Q: How does a nanobody grip a helical surface where acidic and basic side chains lie among aromatic and aliphatic ones? The target is a ChaB family protein from Actinomycetes, possibly a single domain of it.

Target sequence: MTKEARPVASTIQDGAKLYGFIDDRLDEKLREEHPHGREPYADAWRKAHRLQQAHANALSAGDAAAAEHHLQALRDVASEWAGHSG

Starting nanobody: QVQLQESGGGLVQAGGSLRLSCAASGNIDSIYTMGWYRQAPGKEREFVASINFYGFTIYADSVKGRFTISRDNAKNTVYLQMNSLKPEDTAVYYCAVGTRANRSLKVPPAYWGQGTQVTVSS

A model of the two together, with the target as the first chain:
């Protein structure tokens, strides 16, 4: 794990990257013959979509604590899908 | 390489309805997400609704129950049916599309229309 001498606040690109990763993994699964039950994929997509927007809105509002909270929630969702790498 | 053609904006009385359309052309096989954003004067552009390739939809809380997004894959067109319109819905509405290639780095979707004005009078 690489770290810098001082941490920096997250950016809108940090949330966008996590959303894109999650969406990409969901797309991969859905392109395999429609799995039994699509509802969990729709729920995951909506959650990631909402969290990315909440992160961006918190950044725009200057609310660093809320921004970090939402970014961590995105990381948690991304972790749920990381084990599906091909 | 995606071109967007919006239509359906205009002036409407509170309580009325409008239907926005946005037809996509060009490299349409890459289109994954289609949606609508809006921007009122003096405010930041805000999310309204989106629909992905698989038909999953999501709405902003302020429009849920009043607006319906849909897409016609044969025409590569996304629609926004806006019912029970309020003066607060007055804004320029932007069609937006995202592709599989650009979604990882883009917020919002990669391509935007020029916008269409919706004005709701009391």
């Amino acid at each position: 794990m690489t770290k810098e001498a001082r941490p920096v606040a997250s950016t809108i690109q940090d949330g966008a990257k996590l959303y894109g990763f999650i969406d990409d993994r969901l797309d991969e699964k859905l392109r395999e013959e429609h799995p039994h039950g699509r509802e969990p994929y729709a729920d995951a997509w909506r959650k990631a979509h909402r969290l990315q927007q909440a992160h961006a809105n918190a950044l725009s509002a200057g609310d660093a604590a809320a921004a970090e909270h939402h970014l961590q929630a995105l990381r948690d969702v991304a972790s749920e899908w990381a084990g599906h790498s091909g | 390489q995606v071109q967007l053609q919006e239509s359906g904006g205009g002036l409407v009385q509170a309580g009325g309805s409008l239907r926005l359309s946005c037809a996509a052309s060009g490299n349409i096989d890459s289109i994954y997400t289609m949606g609508w954003y809006r921007q009122a004067p003096g405010k930041e552009r805000e999310f309204v609704a989106s629909i992905n390739f698989y038909g999953f939809t999501i709405y902003a809380d302020s429009v849920k129950g009043r607006f319906t997004i849909s897409r016609d894959n044969a025409k590569n067109t996304v629609y926004l049916q806006m019912n029970s319109l309020k003066p607060e819905d007055t804004a320029v509405y932007y069609c937006a599309v995202g592709t599989r290639a650009n979604r990882s780095l883009k917020v919002p979707p990669a391509y935007w229309g020029q916008g269409t004005q919706v004005t709701v009078s009391s």

A: It has to match polar groups while covering nonpolar surface. Every structure here, and every gain, loss or tie, is a computed estimate rather than a measurement. Numbering runs sequentially along each chain, without an antibody scheme. Mutations are always in the nanobody, and the template is the best design so far.

Q: The first design combines Thr57 to Ser in CDR2 with Lys106 to Ala and Val107 to Tyr in CDR3. Thr57's backbone hydrogen-bonds to target Arg46, Lys106 has no stable partner, and Val107 rests on target Ala16. Is the predicted effect on affinity positive, negative or null?

A: Positive, and this becomes the template. Tyr107 spreads over target Ile12, Gly15, Ala16, Gln52 and Ala56 and hydrogen-bonds to His55. Ala106 meets target His49, Gln52 and Gln53, while Ser57 only grazes Arg46. The broader CDR3 contact may explain the gain, but no mutation can be credited alone.

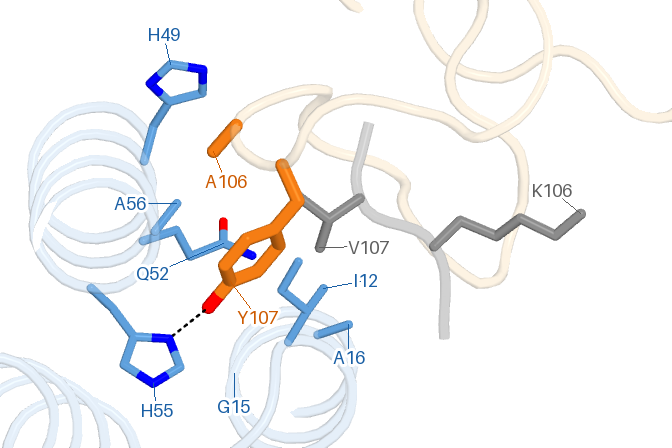
Val107 to Tyr and Lys106 to Ala near target Ile12, Ala16, Gln52 and His55, with old side chains gray, new ones orange and target residues blue. Dashes in these pictures mark polar contacts in a single prediction; the text follows the consensus of the predictions, so the two can differ.

Q: Tyr107 to Asp replaces the ring covering that patch. What's the predicted effect on binding?

A: Negative, strongly so. Asp107 merely brushes target Ile12. A short, charged side chain probably cannot cover this largely nonpolar surface.

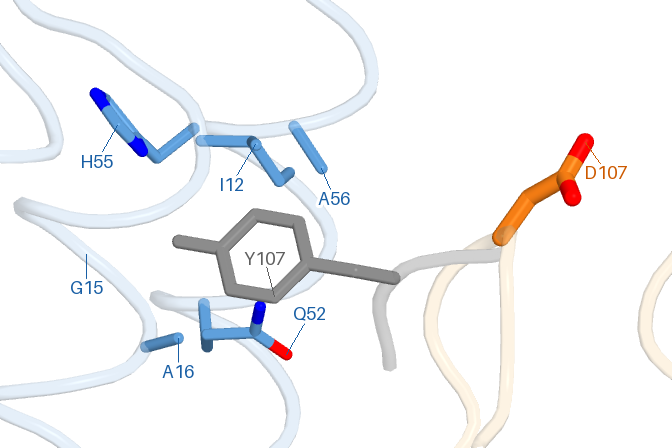
Tyr107 to Asp, with target Ile12, Ala16, Gln52 and His55.

Q: Phe56 in CDR2 lies against target Ala42 and Trp45. Is Phe56 to Tyr a predicted upgrade?

A: No, it's a downgrade. Tyr56 keeps Trp45 and meets target Leu30 and Arg38, but leaves Ala42. The added hydroxyl may stop the ring from seating as before.

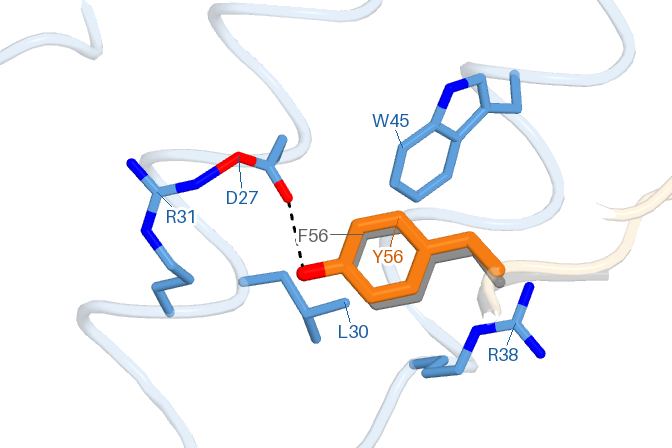
Phe56 to Tyr near target Leu30, Arg38 and Trp45, with the old binder laid onto the new pose.

Q: Arg103 in CDR3 forms salt bridges with target Asp23 and Asp24 and touches Tyr19 and Gly20. What's the verdict on Arg103 to Leu?

A: Unfavourable, with much weaker predicted binding. No reliable pose emerges. Leucine cannot pair with carboxylates, so the lost salt bridges are a likely cause.

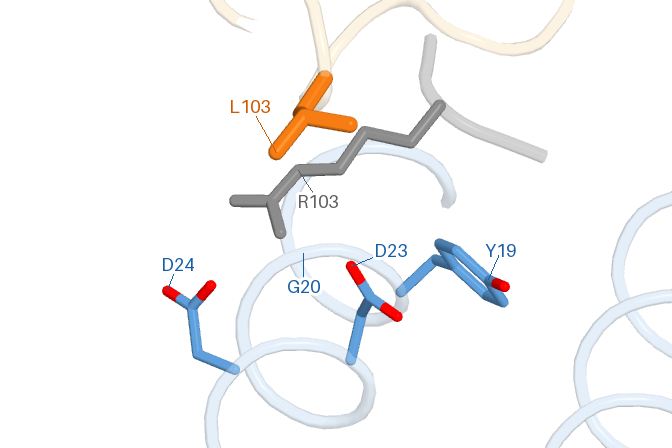
Arg103 to Leu, laid onto the earlier pose, with target Tyr19, Asp23 and Asp24.

Q: Asn52 in CDR2 just brushes target Trp45. Evaluate Asn52 to Thr against the template.

A: It probably underperforms in the model. Thr52 has no lasting target contact, though so small a change hardly explains the drop.

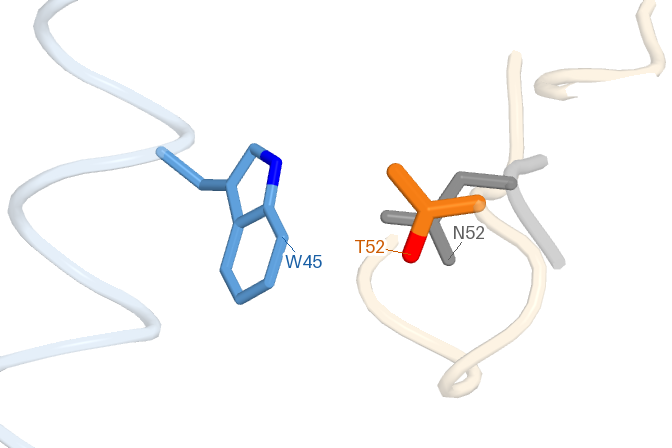
Asn52 to Thr beside target Trp45.

Q: Does Phe56 to Arg, replacing the ring on target Ala42 and Trp45, strengthen or weaken the modelled complex?

A: It weakens it. Arg56 lies against target Leu30 and Trp45 but, like tyrosine, misses Ala42. This spot seems to prefer a wholly nonpolar ring.

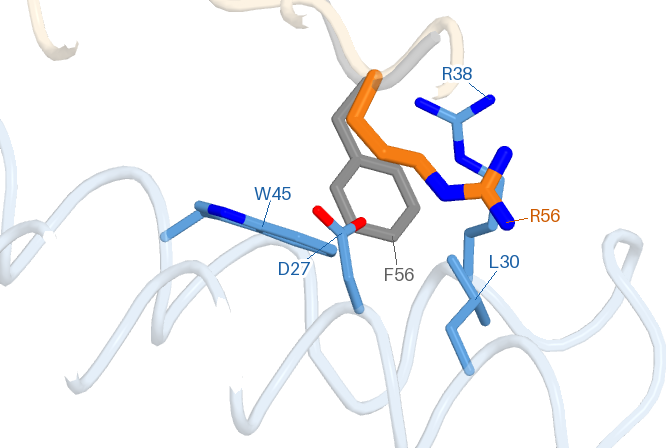
Phe56 to Arg near target Leu30, Arg38 and Trp45, with the old binder laid onto the new pose.

Q: Next come Tyr54 to Phe, Ser57 to Leu and Leu105 to Met together. Tyr54, in CDR2, hydrogen-bonds to target Asp27 and touches Trp45. Ser57 and Leu105 graze target Arg46 and His49, respectively. Is the computed effect positive, negative or null?

A: Very negative, with no trustworthy pose. Phenylalanine lacks the hydroxyl that can bond to Asp27, but either other mutation could also be responsible.

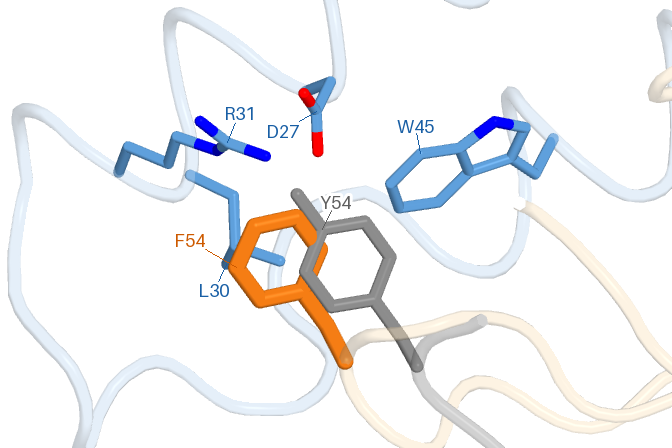
Tyr54 to Phe, with target Asp27, Leu30 and Trp45.

Q: Ile58 in CDR2 sits against target Arg46 and His49. What's the predicted effect of Ile58 to Val?

A: Neutral, so Ile58 stays. Val58 touches target Trp45, Arg46, His49 and Arg50, while CDR3 loses some contact with His49 and Gln52. These changes may cancel out.

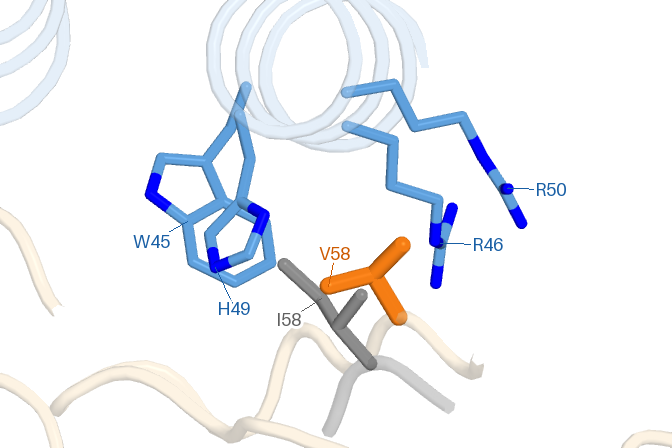
Ile58 to Val, with target Trp45, Arg46, His49 and Arg50.

Q: Is Tyr54 to Asp, at the position touching target Asp27 and Trp45, expected to be an upgrade?

A: No, it's a large downgrade, and the pose becomes uncertain. Replacing a hydrogen-bond donor with a carboxylate beside Asp27 probably brings repulsion.

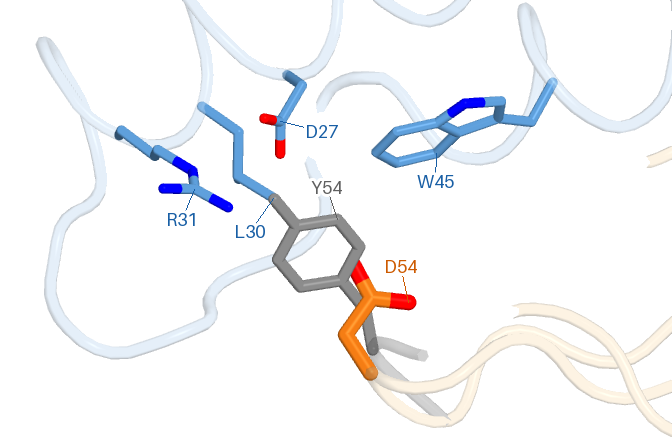
Tyr54 to Asp, laid onto the earlier pose, with target Asp27, Leu30 and Trp45.

Q: What's the verdict on Ile58 to Tyr, again facing target Arg46 and His49?

A: Favourable: predicted binding improves, and Tyr58 joins the template. It contacts target Trp45, Arg46, His49 and Arg50. Valine reaches the same residues without a gain, so the benefit may come from a broad ring, which suits aromatic and arginine neighbours.

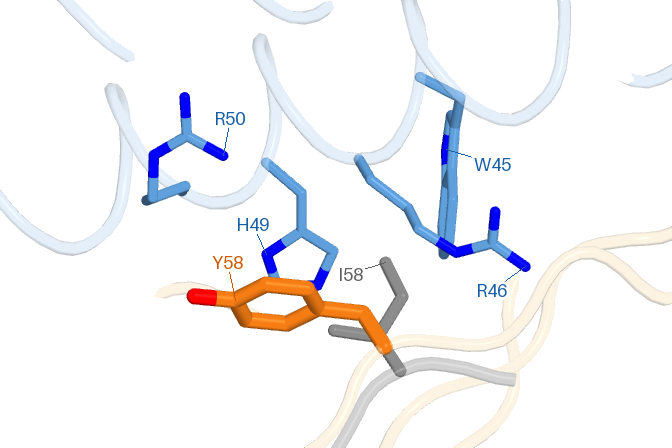
Ile58 to Tyr, with target Trp45, Arg46, His49 and Arg50.

Q: Ala106 now touches target Gln52. How does Ala106 to Leu compare with the template?

A: It probably matches it in predicted binding, and Ala106 stays. Leu106 also reaches target Gln53, but extra nonpolar bulk against glutamines seems to offer little.

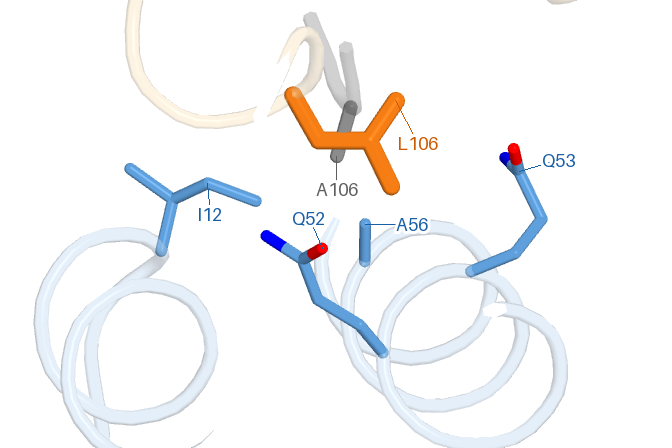
Ala106 to Leu, with target Ile12, Gln52, Gln53 and Ala56.

Q: Tyr32 in CDR1 leans on target Asp23 and hydrogen-bonds to it. Does Tyr32 to His strengthen or weaken the predicted complex?

A: It weakens it. His32 makes only glancing contact with Asp23, probably being too short to keep the bond.

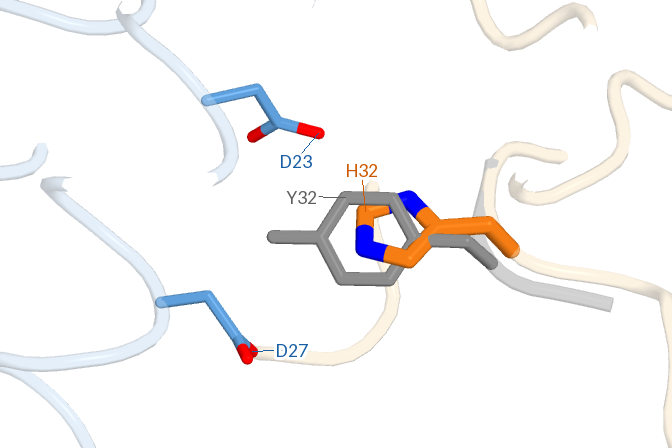
Tyr32 to His near target Asp23 and Asp27.

Q: Now take Tyr32 to Arg, Tyr54 to Leu and Arg103 to Asn. In this template, Tyr32 bonds to target Asp23, Tyr54 bonds to Asp27 and touches Leu30 and Arg38, and Arg103 pairs with Asp23, Asp24 and Asp27. Is the predicted effect positive, negative or null?

A: Sharply negative, and the pose shifts. Arg32 takes over the salt bridges to all three aspartates, Asn103 hydrogen-bonds to Asp23, and Leu54 keeps Leu30 but loses Asp27. The blame cannot be divided, but relocating the positive charge does not rescue this combination.

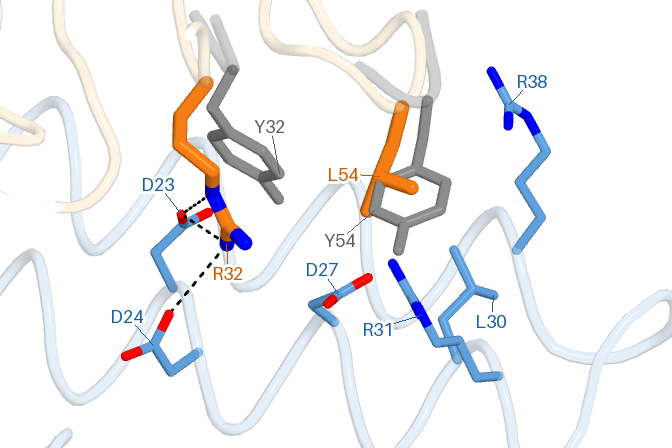
Tyr54 to Leu and Tyr32 to Arg, with target Asp23, Asp24, Asp27 and Leu30.

Q: Tyr54 bonds to both the side chain and backbone of target Asp27, besides touching Leu30 and Arg38. What's the computed effect of Tyr54 to His?

A: Positive, and His54 enters the template. It hydrogen-bonds to Asp27, rests on Leu30 and bonds through its backbone to Arg38. In CDR3, Arg103 gains contact with target Gly20 and Ser104 a backbone hydrogen bond to His49, although Tyr32 leaves Asp23. A smaller ring that still donates a hydrogen bond may let the loops settle better.

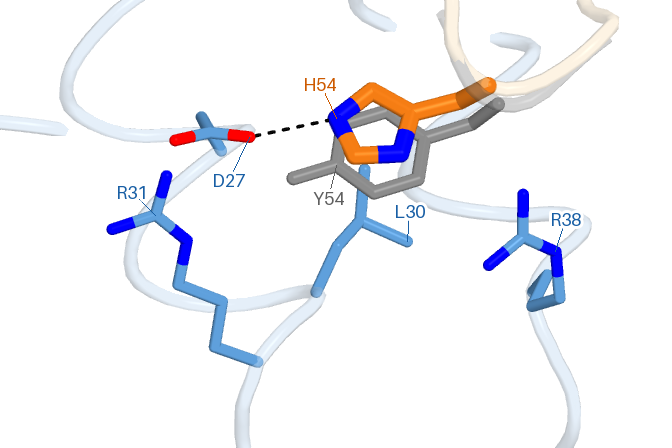
Tyr54 to His, with target Asp27, Leu30 and Arg38.

Q: Tyr58 covers target Trp45, Arg46, His49 and Arg50. Is Tyr58 to Leu a predicted upgrade?

A: No, it's a steep downgrade. Leu58 keeps the first three but loses Arg50. Like isoleucine and valine, it lacks the flat face that seems to suit this patch.

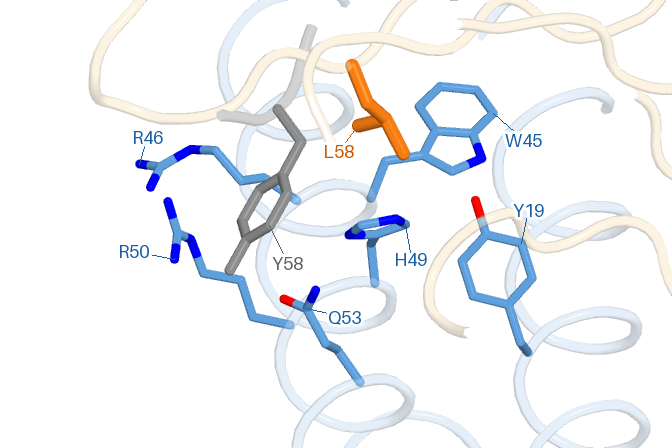
Tyr58 to Leu, with target Trp45, Arg46, His49 and Arg50.

Q: What's the verdict on His54 to Arg, replacing the residue that contacts target Asp27, Leu30 and Arg38?

A: Unfavourable, with far weaker binding expected. Arg54 forms salt bridges with target Asp23 and Asp27, but the Leu30 contact and the backbone bond to Arg38 disappear. Fit apparently matters more here than complementary charge.

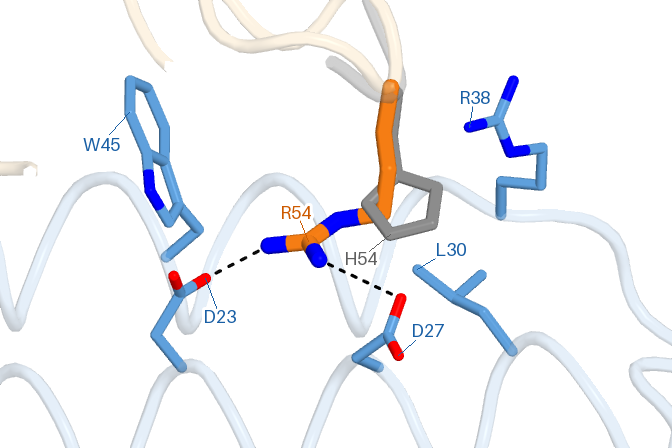
His54 to Arg, with target Asp23, Asp27, Leu30 and Arg38.

Q: Evaluate Tyr58 to Gly, at the position spanning target Trp45, Arg46, His49 and Arg50.

A: It probably underperforms the template, by a wide predicted margin. Gly58 scarcely reaches Trp45 and His49, and Ser104 loses its contacts with target Tyr19 and His49. Removing the side chain likely leaves the patch uncovered.

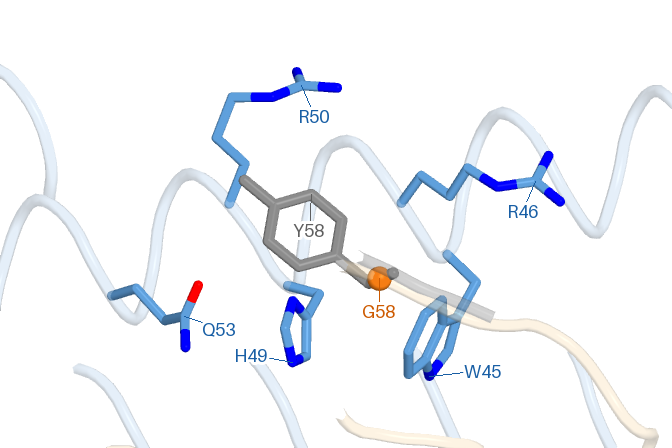
Tyr58 to Gly, with target Trp45, Arg46, His49 and Arg50.

Q: Another design combines Ser50 to Gly, Phe56 to Leu and Ser57 to Arg, all in CDR2. Ser50 hydrogen-bonds to target His49, Phe56 now nestles among Leu30, Arg38, Tyr41, Ala42 and Trp45, and Ser57's backbone bonds to Arg46. Does this strengthen or weaken the modelled complex?

A: It weakens it greatly. Leu56 keeps only Ala42 and Trp45, and neither Gly50 nor Arg57 holds a target contact. Lost packing and lost hydrogen bonds could both contribute.

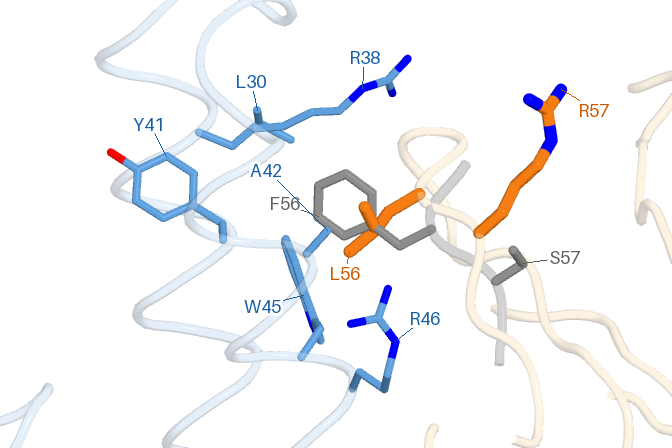
Phe56 to Leu and Ser57 to Arg, with target Leu30, Tyr41, Ala42, Trp45 and Arg46.

Q: Consider Ser50 to Pro, Ser57 to Tyr and Tyr58 to Gln. The serines bond to target His49 and Arg46, and Tyr58 covers Trp45, Arg46, His49 and Arg50. Is the predicted effect positive, negative or null?

A: Heavily negative. Pro50 touches Trp45 and His49 without a hydrogen bond, and Tyr57 keeps the backbone bond to Arg46. Gln58 bonds to His49 and touches Arg50 but leaves Trp45 and Arg46. Losing that ring is a plausible cause, though it is not isolated here.

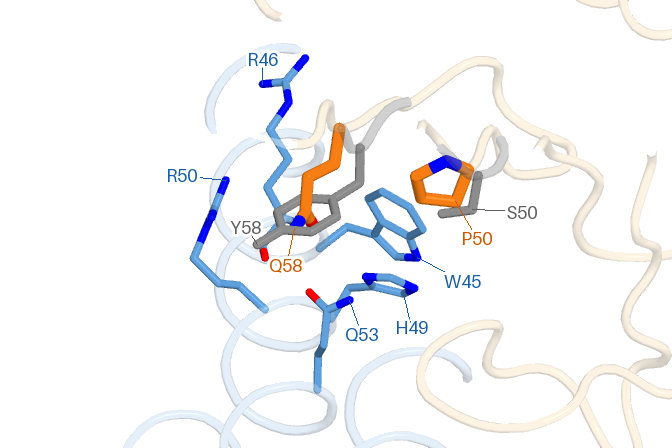
Tyr58 to Gln and Ser50 to Pro, with target Trp45, Arg46, His49 and Arg50.

Q: Which design is best overall?

A: The one carrying Tyr54 to His, Thr57 to Ser, Ile58 to Tyr, Lys106 to Ala and Val107 to Tyr. It is predicted to bind far better than the starting nanobody, with a confidently modelled interface.

Final sequence: QVQLQESGGGLVQAGGSLRLSCAASGNIDSIYTMGWYRQAPGKEREFVASINFHGFSYYADSVKGRFTISRDNAKNTVYLQMNSLKPEDTAVYYCAVGTRANRSLAYPPAYWGQGTQVTVSS

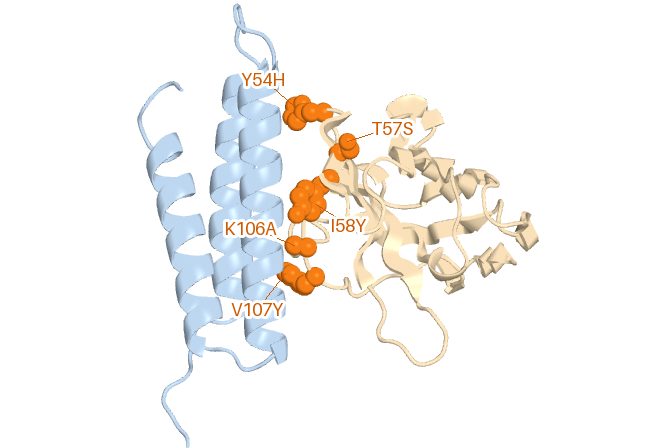
The whole final complex, with the target pale blue, the binder pale orange and side chains that differ from the start as orange spheres.

Q: What does this target want from a binder?

A: The predictions favour rings at distinct patches. In CDR2, that means a compact hydrogen-bond donor, His54, at target Asp27 and Leu30; a nonpolar Phe56 against Ala42 and Trp45; and a broad Tyr58 across Trp45, Arg46, His49 and Arg50. In CDR3, they favour Tyr107 over target Ile12 and Ala56, and a positive Arg103 paired with Asp23 and Asp24. Position 106 accepts alanine or leucine, while Asn52 fares better than threonine and Tyr32 better than histidine.

They disfavour aspartate at 54 or 107, arginine at 54, polar additions at 56, and losing the ring at 58 or the arginine at 103. New salt bridges do not appear to compensate for a poorer fit.